# A nanobody against a Pseudomonas TssQ lipoprotein

The starting design was a 119-residue nanobody set against a largely helical face of a Pseudomonas TssQ family lipoprotein, a protein associated with type VI secretion. Every structure here was predicted, and each effect on binding was judged from those models rather than measured.

Target sequence: MKTLHFLSTSLLIGLVALASGCGSHPDAPPAPPANDTQAHAESTFGEGLRLYEAGHYYLAEEQFLSPSLWAGDTQVQLKALKYLAFSYCVTERPIQCRFSFDRALQIDPTFHLGTAEASHPLWGPVFVSAARR

Starting nanobody: QVQLVESGGGLVQAGGSLRLSCAASGITSGIVNMGWYRQAPGKERELVAGITISDGSTYYADSVKGRFTISRDNAKNTVYLQMNSLKPEDTAVYYCAALSWGRGLQMYWGQGTQVTVSS

Co-folded model of the target and the binder:
Amino acid sequence: MKTLHFLSTSLLIGLVALASGCGSHPDAPPAPPANDTQAHAESTFGEGLRLYEAGHYYLAEEQFLSPSLWAGDTQVQLKALKYLAFSYCVTERPIQCRFSFDRALQIDPTFHLGTAEASHPLWGPVFVSAARR
Amino acid sequence: QVQLVESGGGLVQAGGSLRLSCAASGITSGIVNMGWYRQAPGKERELVAGITISDGSTYYADSVKGRFTISRDNAKNTVYLQMNSLKPEDTAVYYCAALSWGRGLQMYWGQGTQVTVSS
């Protein structure tokens, strides 16, 4: 499983920006790593979460289903599955809501919702049903 | 159940081109995205290119942008990877993958096809 090492690489990209000006410089900054898969997965998740929190559930769904997110590690996939379930349940798609929780529990049987999340009237009961086995 | 069959791999000289194909069969109506991954010996598998089925939007790894193009034939449930300006660093086993609804979202993988770029 890939670790958060790619997230550290993303932070180094920020440090490179401090070293040079626009398009021309005395030392060229190092090229970005050839494989930024985890950083792109986290960026895709961040955009999906922003859309979800703005109430744009169908747009958030597109981010959470994207190839770049699903190339990421287990943790970003679990976060996406949680917000997919939330998005499906609040847009009258309870079967996809349930299946999203089912997949999260298949990946990690200890997956759980936070206390405030678990009390939600639409997805709380669906999660309880999925977790019952 | 989705089955993925890749074709089009082989040996090519640096600077050359190859076109990979991936045909999806079985219960394909649940497929939400498809993509190409690669894995070189001793390296982690990485996403090279991907396409979202609903709107056709594409993703490319930075190392292949401008050289590789993913496309889809909607009538045949087939995705293609056109690989131009190949470099020895592109040598890897290339895997087709699909994310699809069944019971839960599931990743399906092809068997892989070898691409070898000689210098």

Residues are numbered sequentially along each chain, not by an antibody scheme. The nanobody's CDR1, CDR2 and framework gathered around target L65 to A71, with binder N33 hydrogen-bonded to the backbone of target L65. In CDR3, binder L99 and L105 packed on target W70, W101 lay against target Y88, Q96 and F99, and R103 formed a salt bridge with target D102. Mutations were made in the binder, and each variant was compared with the parent sequence, meaning the best design up to that point.

## CDR2 and CDR3 on the helical face

With D55S+M107K, predicted affinity for the target increased. In CDR2, binder D55 had sat close to the like charge of target E62, whereas serine hydrogen-bonded to it. In CDR3, binder M107 had only grazed target W70, while lysine bonded to its backbone. Both changes made chemical sense, but their shares of the gain could not be separated. The pair was carried into the parent sequence.

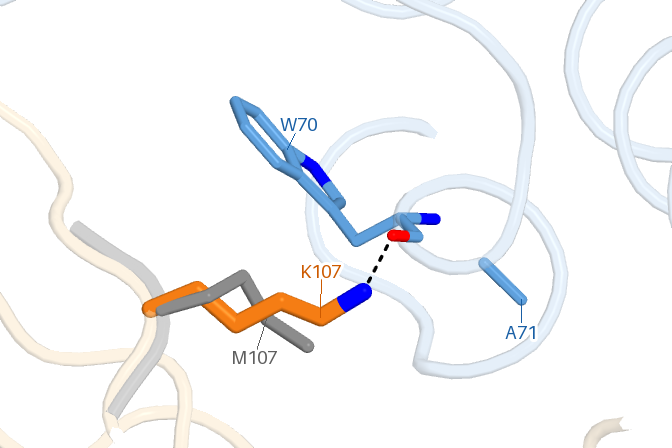
M107K beside target W70 and A71, with the old binder laid onto the new pose, the old side chain gray, the new one orange and target residues blue. Dashes in these pictures mark polar contacts in a single prediction; some don't hold up in repeat predictions, and the text doesn't count them.

Here Y59N+W101Y lowered predicted binding. In CDR2, binder Y59 had hydrogen-bonded to target H40 and packed on H40 and S68. Asparagine left H40 and bonded to target S66 and the S68 backbone. Tyrosine at binder 101 kept tryptophan's packing on target Y88 and F99, adding a bond to Y88 and contact with Q96. The new polar contacts may not have repaid the loss of ring surface at one or both positions.

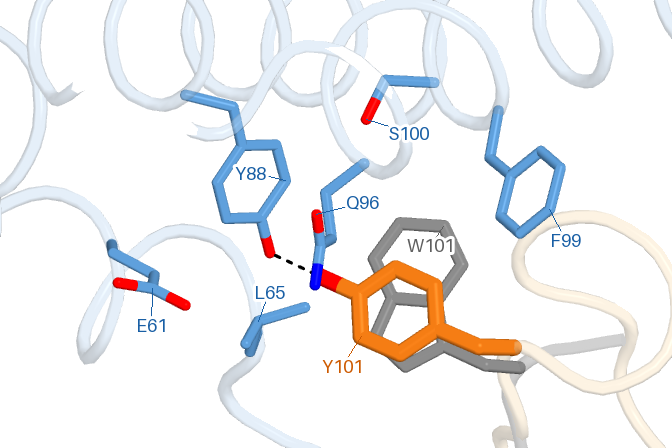
W101Y among target residues including Y88, Q96 and F99.

The Y59H mutant looked like a wash in the models. Histidine gave up tyrosine's contacts with target H40 and S68 and packed on target P67, while binder D62 picked up a hydrogen bond to H40. Tyrosine's particular contacts therefore seemed replaceable, at least by another flat ring, but the parent sequence was retained.

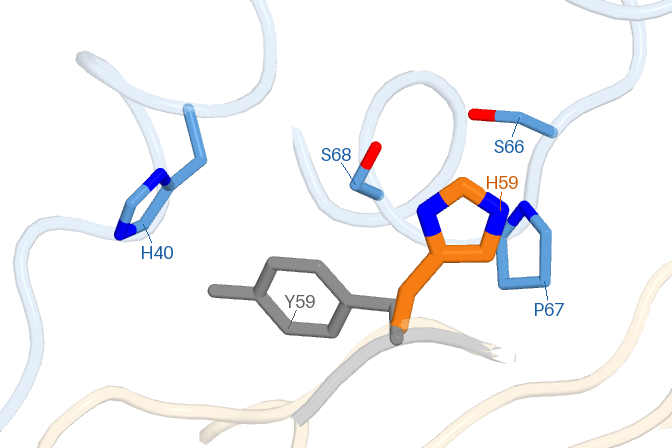
Y59H near target H40, S66, P67 and S68.

With L105F, affinity was expected to decrease. Binder L105 had packed on target L65 and W70 and made a backbone hydrogen bond to target R103. Phenylalanine also reached target L81 and packed on R103, but that bond disappeared, the pose shifted, and binder Q106 lost its bonds to target R103 and Q106. The ring was probably too bulky to fit without moving the loop.

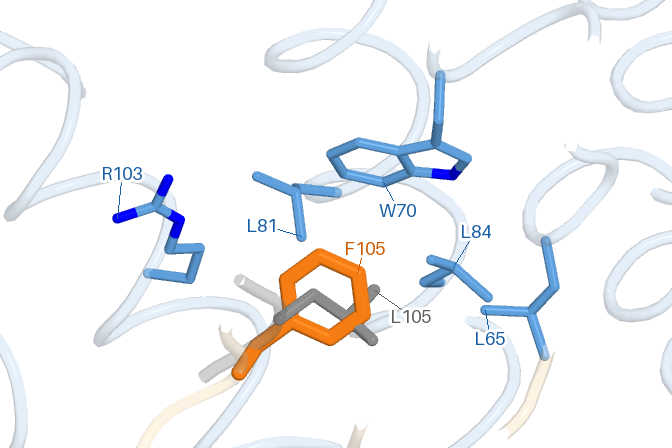
L105F among target L65, W70, L81, L84 and R103.

L105P, in turn, raised predicted binding. Proline kept leucine's packing on target L65 and W70, added L81, and preserved the backbone bond to target R103. Binder L99 gained contact with target L65 and binder L47 a backbone bond to target T37, although the bond between binder Q106 and target Q106 was lost. Since phenylalanine had also reached L81, the benefit more likely came from a compact fit and a stiffer loop. L105P joined the parent sequence.

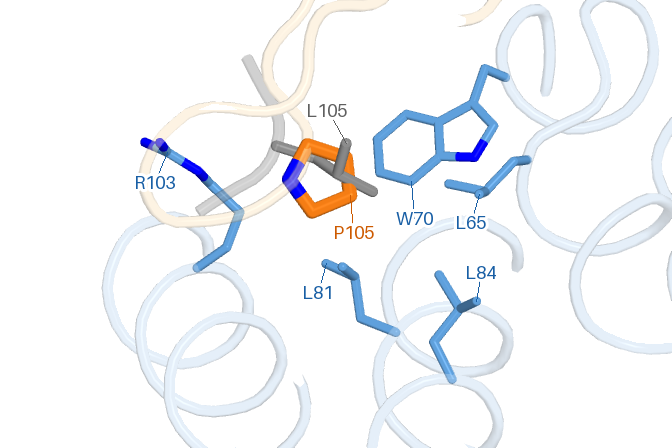
L105P among target L65, W70, L81, L84 and R103.

In the models, the Y59F+P105W mutant looked like a long step backward. Binder F59 still packed on target H40 and S68 but had no hydroxyl to bond to H40. Tryptophan at binder 105 touched target W70, L81 and R103, giving up L65 and the backbone bond. The pose shifted, and binder R103 left target F99. The resemblance to L105F suggested crowding at 105, though Y59F may have contributed.

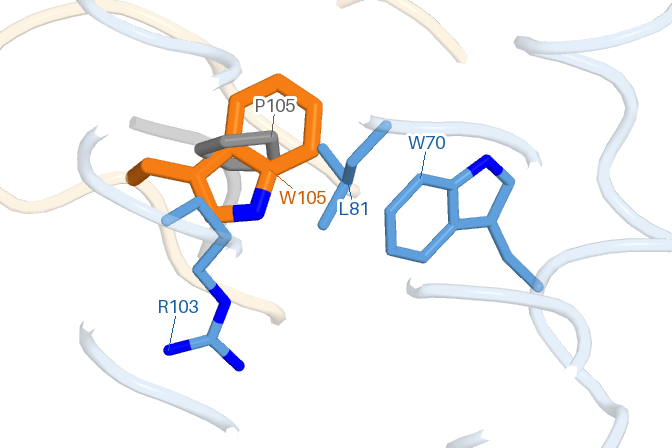
P105W with target W70, L81 and R103, the old binder laid onto the new pose.

## Around target P67

With Y59L, predicted affinity fell sharply. Leucine packed on target P67 and S68 but lost both the bond and the packing to H40. Binder L47 also came off target P67, and binder S55 lost its bond to target E62. Histidine had left H40 without a penalty, so a likelier explanation was that a branched side chain disturbed neighbouring contacts in a place suited to a flat ring.

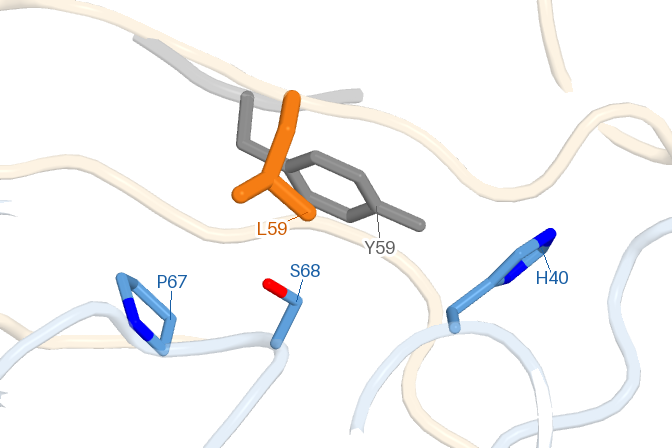
Y59L beside target H40, P67 and S68.

Here T52M improved modelled binding. Binder T52, in CDR2, had scarcely reached target E62 and P67, whereas methionine packed against E62, L65, S66 and P67. Its long, flexible side chain apparently filled space that threonine had left open. T52M was carried into the parent sequence.

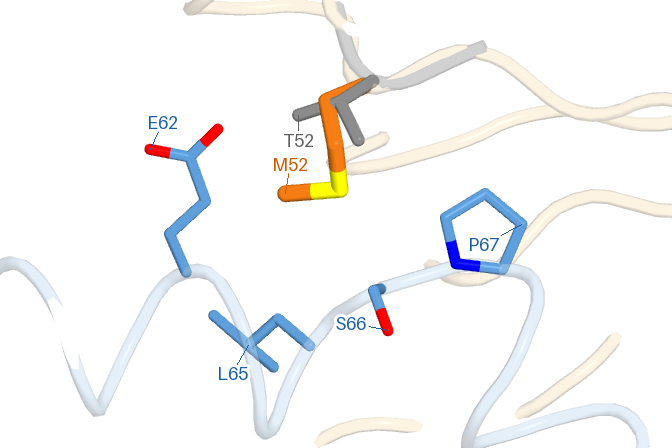
T52M against target E62, L65, S66 and P67.

The G50R mutant looked far weaker in the predictions. Binder G50, also in CDR2, had only brushed target P67, and with arginine the complex could not be modelled with confidence. There were thus no reliable new contacts to interpret, but a long, charged side chain may simply have had no room there.

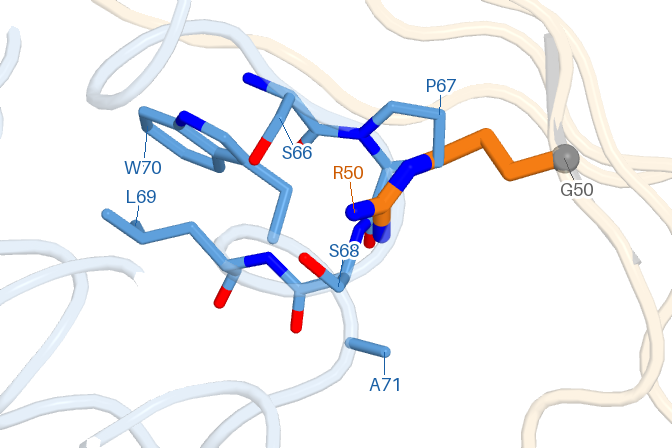
G50R near target S66 through A71, with the variant laid onto the earlier design's pose.

## CDR3 beside target F99 and R103

With R103K+P105E, affinity was predicted to drop steeply. Binder R103 had packed on target F99 and bonded through its backbone to target R103, while lysine held no consistent contact. Glutamate at binder 105 lost proline's backbone bond and its packing on target L65, W70 and L81, remaining only marginally in touch with R103. Binder W101 gained contacts with target L65, L81 and L84, but binder L99 left L65. A carboxylate was probably ill suited to this nonpolar patch, although neither mutation was tested alone.

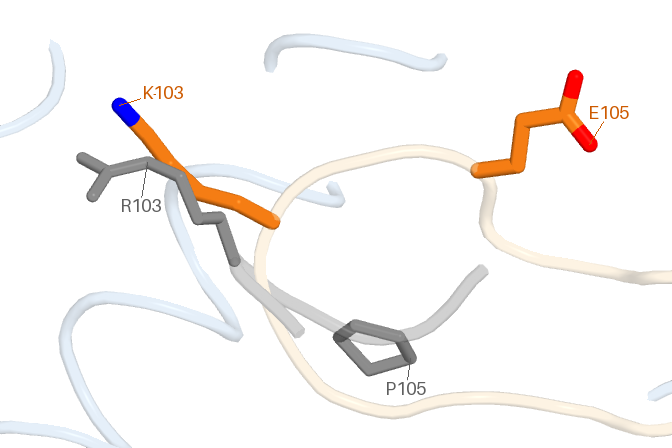
R103K+P105E, with the old binder laid onto the new pose and no target residue close enough to draw.

## The bases of CDR2 and CDR1

I51P lowered predicted binding drastically. Binder I51 had made only glancing contact with target P67, and the proline variant yielded no dependable pose. This position normally belongs to the strand leading into CDR2, where proline would remove a backbone hydrogen-bond donor, so the damage may have been to the nanobody's own structure.

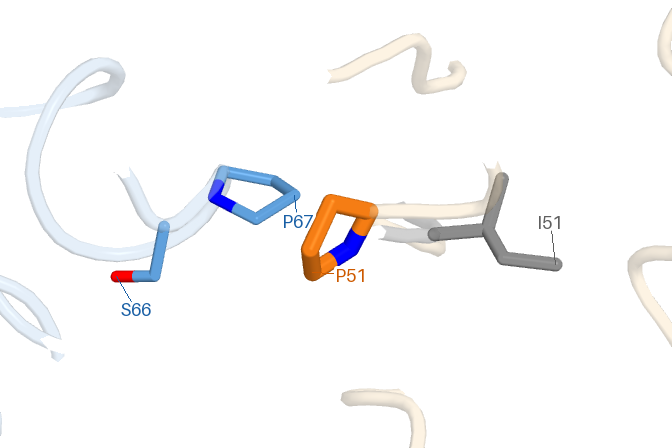
I51P near target S66 and P67, with the variant laid onto the earlier design's pose.

The M34F mutant looked much like the parent sequence in predicted binding and was not kept. Both side chains at this CDR1 position hardly touched target P67. The residue usually points into the nanobody core, which would explain why one hydrophobic group could stand in for another with little effect.

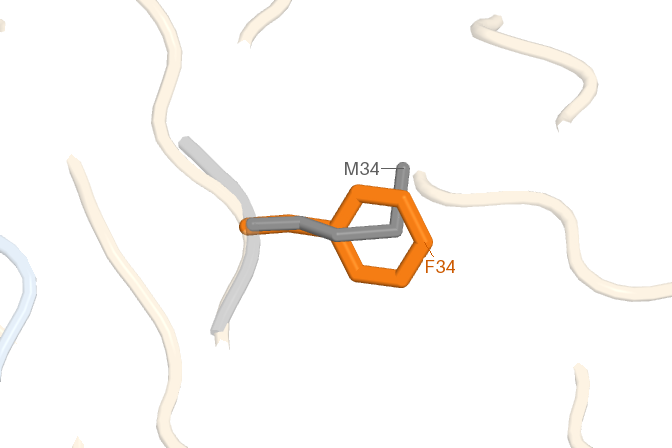
M34F, with no target residue close enough to draw.

## CDR3 along target R103 and W70

With Q106Y, expected affinity stayed put. Binder Q106 had both hydrogen-bonded to and packed on target R103, and tyrosine kept only the packing. An aromatic ring against arginine may have made up for the bond, or the bond may have mattered little. The parent sequence kept its glutamine.

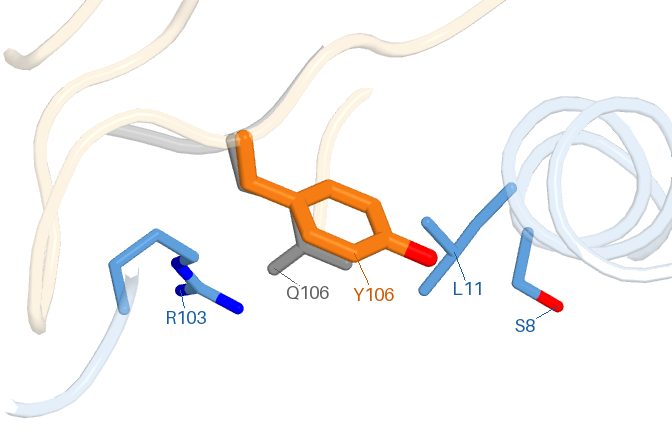
Q106Y with target R103, S8 and L11, the old binder laid onto the new pose.

Here K107D kept predicted binding steady and was not adopted. Binder K107 had packed on target W70 and bonded to its backbone, while aspartate only skimmed W70 and Q77. Binder R103 and Q106 lost bonds to target R103, but framework E44 and R45 gained contacts with target A31, P32 and A34. Either these changes offset one another or the lysine had contributed little.

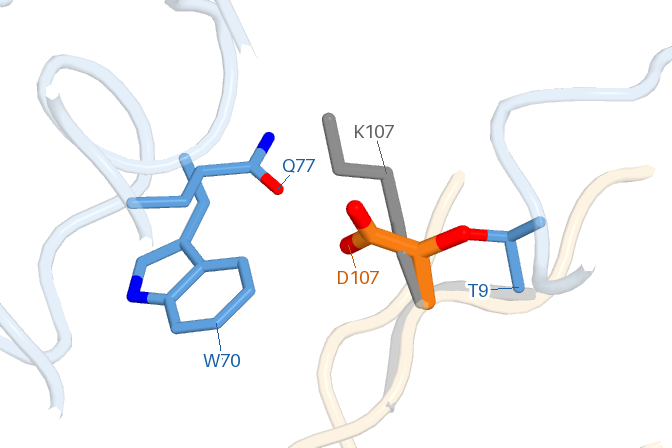
K107D near target T9, W70 and Q77, with the old binder laid onto the new pose.

The P105F+K107A mutant looked like a major setback in the models. Phenylalanine at binder 105 packed on target L65, W70, L81 and R103, but again the backbone bond to R103 was lost and the pose shifted. Alanine at binder 107 lost lysine's hold on target W70, and binder L99 and R103 came off target L65 and F99, respectively. Given L105F and K107D, the bulky ring was the likelier cause, though this variant did not isolate it.

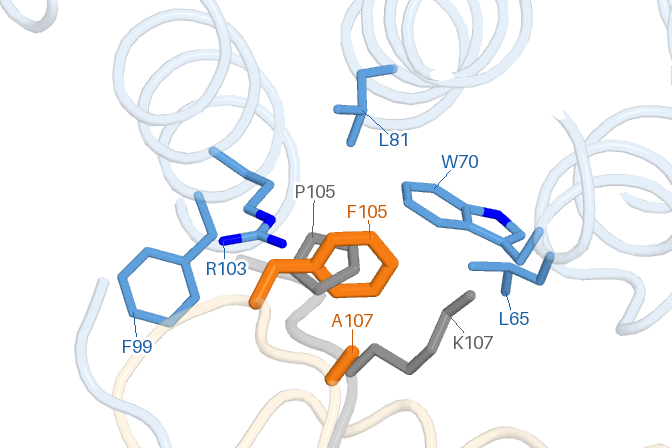
P105F+K107A with target L65, W70, L81, F99 and R103, the old binder laid onto the new pose.

## What the target wants from a binder

The best design carried T52M+D55S+L105P+M107K. Its predicted binding was far better than that of the starting design, and its interface was modelled with confidence.

Final nanobody: QVQLVESGGGLVQAGGSLRLSCAASGITSGIVNMGWYRQAPGKERELVAGIMISSGSTYYADSVKGRFTISRDNAKNTVYLQMNSLKPEDTAVYYCAALSWGRGPQKYWGQGTQVTVSS

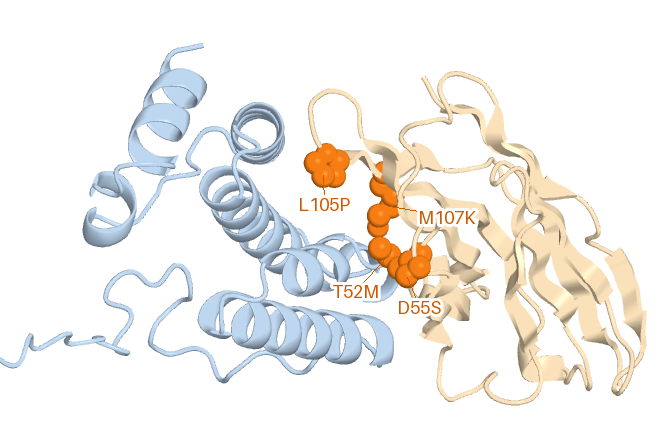
The whole final complex, with the target pale blue, the binder pale orange and side chains that differ from the start shown as orange spheres.

The predictions favored close, compact packing in two places. On the target's L65, W70 and L81 patch, they preferred proline at binder 105, alongside binder L99, with CDR3 backbone bonds to target R103 intact. Around target E62 to P67, they preferred a flexible hydrophobic residue, methionine, at binder 52. Neutral hydrogen-bonding groups appeared to suit target E62, as binder S55 and S57 showed, although D55S was only tested together with M107K.

Binder 59 did best with tyrosine or histidine. Binder W101 on target Y88 and Q96, and binder R103 on target F99, remained in the best design but were never varied alone. Positions 34, 106 and 107 each tolerated a quite different side chain. The models argued against large aromatics and probably acidic residues at 105, leucine at 59, arginine at 50 and proline at 51. Glycine 50 and isoleucine 51 were best left alone, even though both made little contact with the target.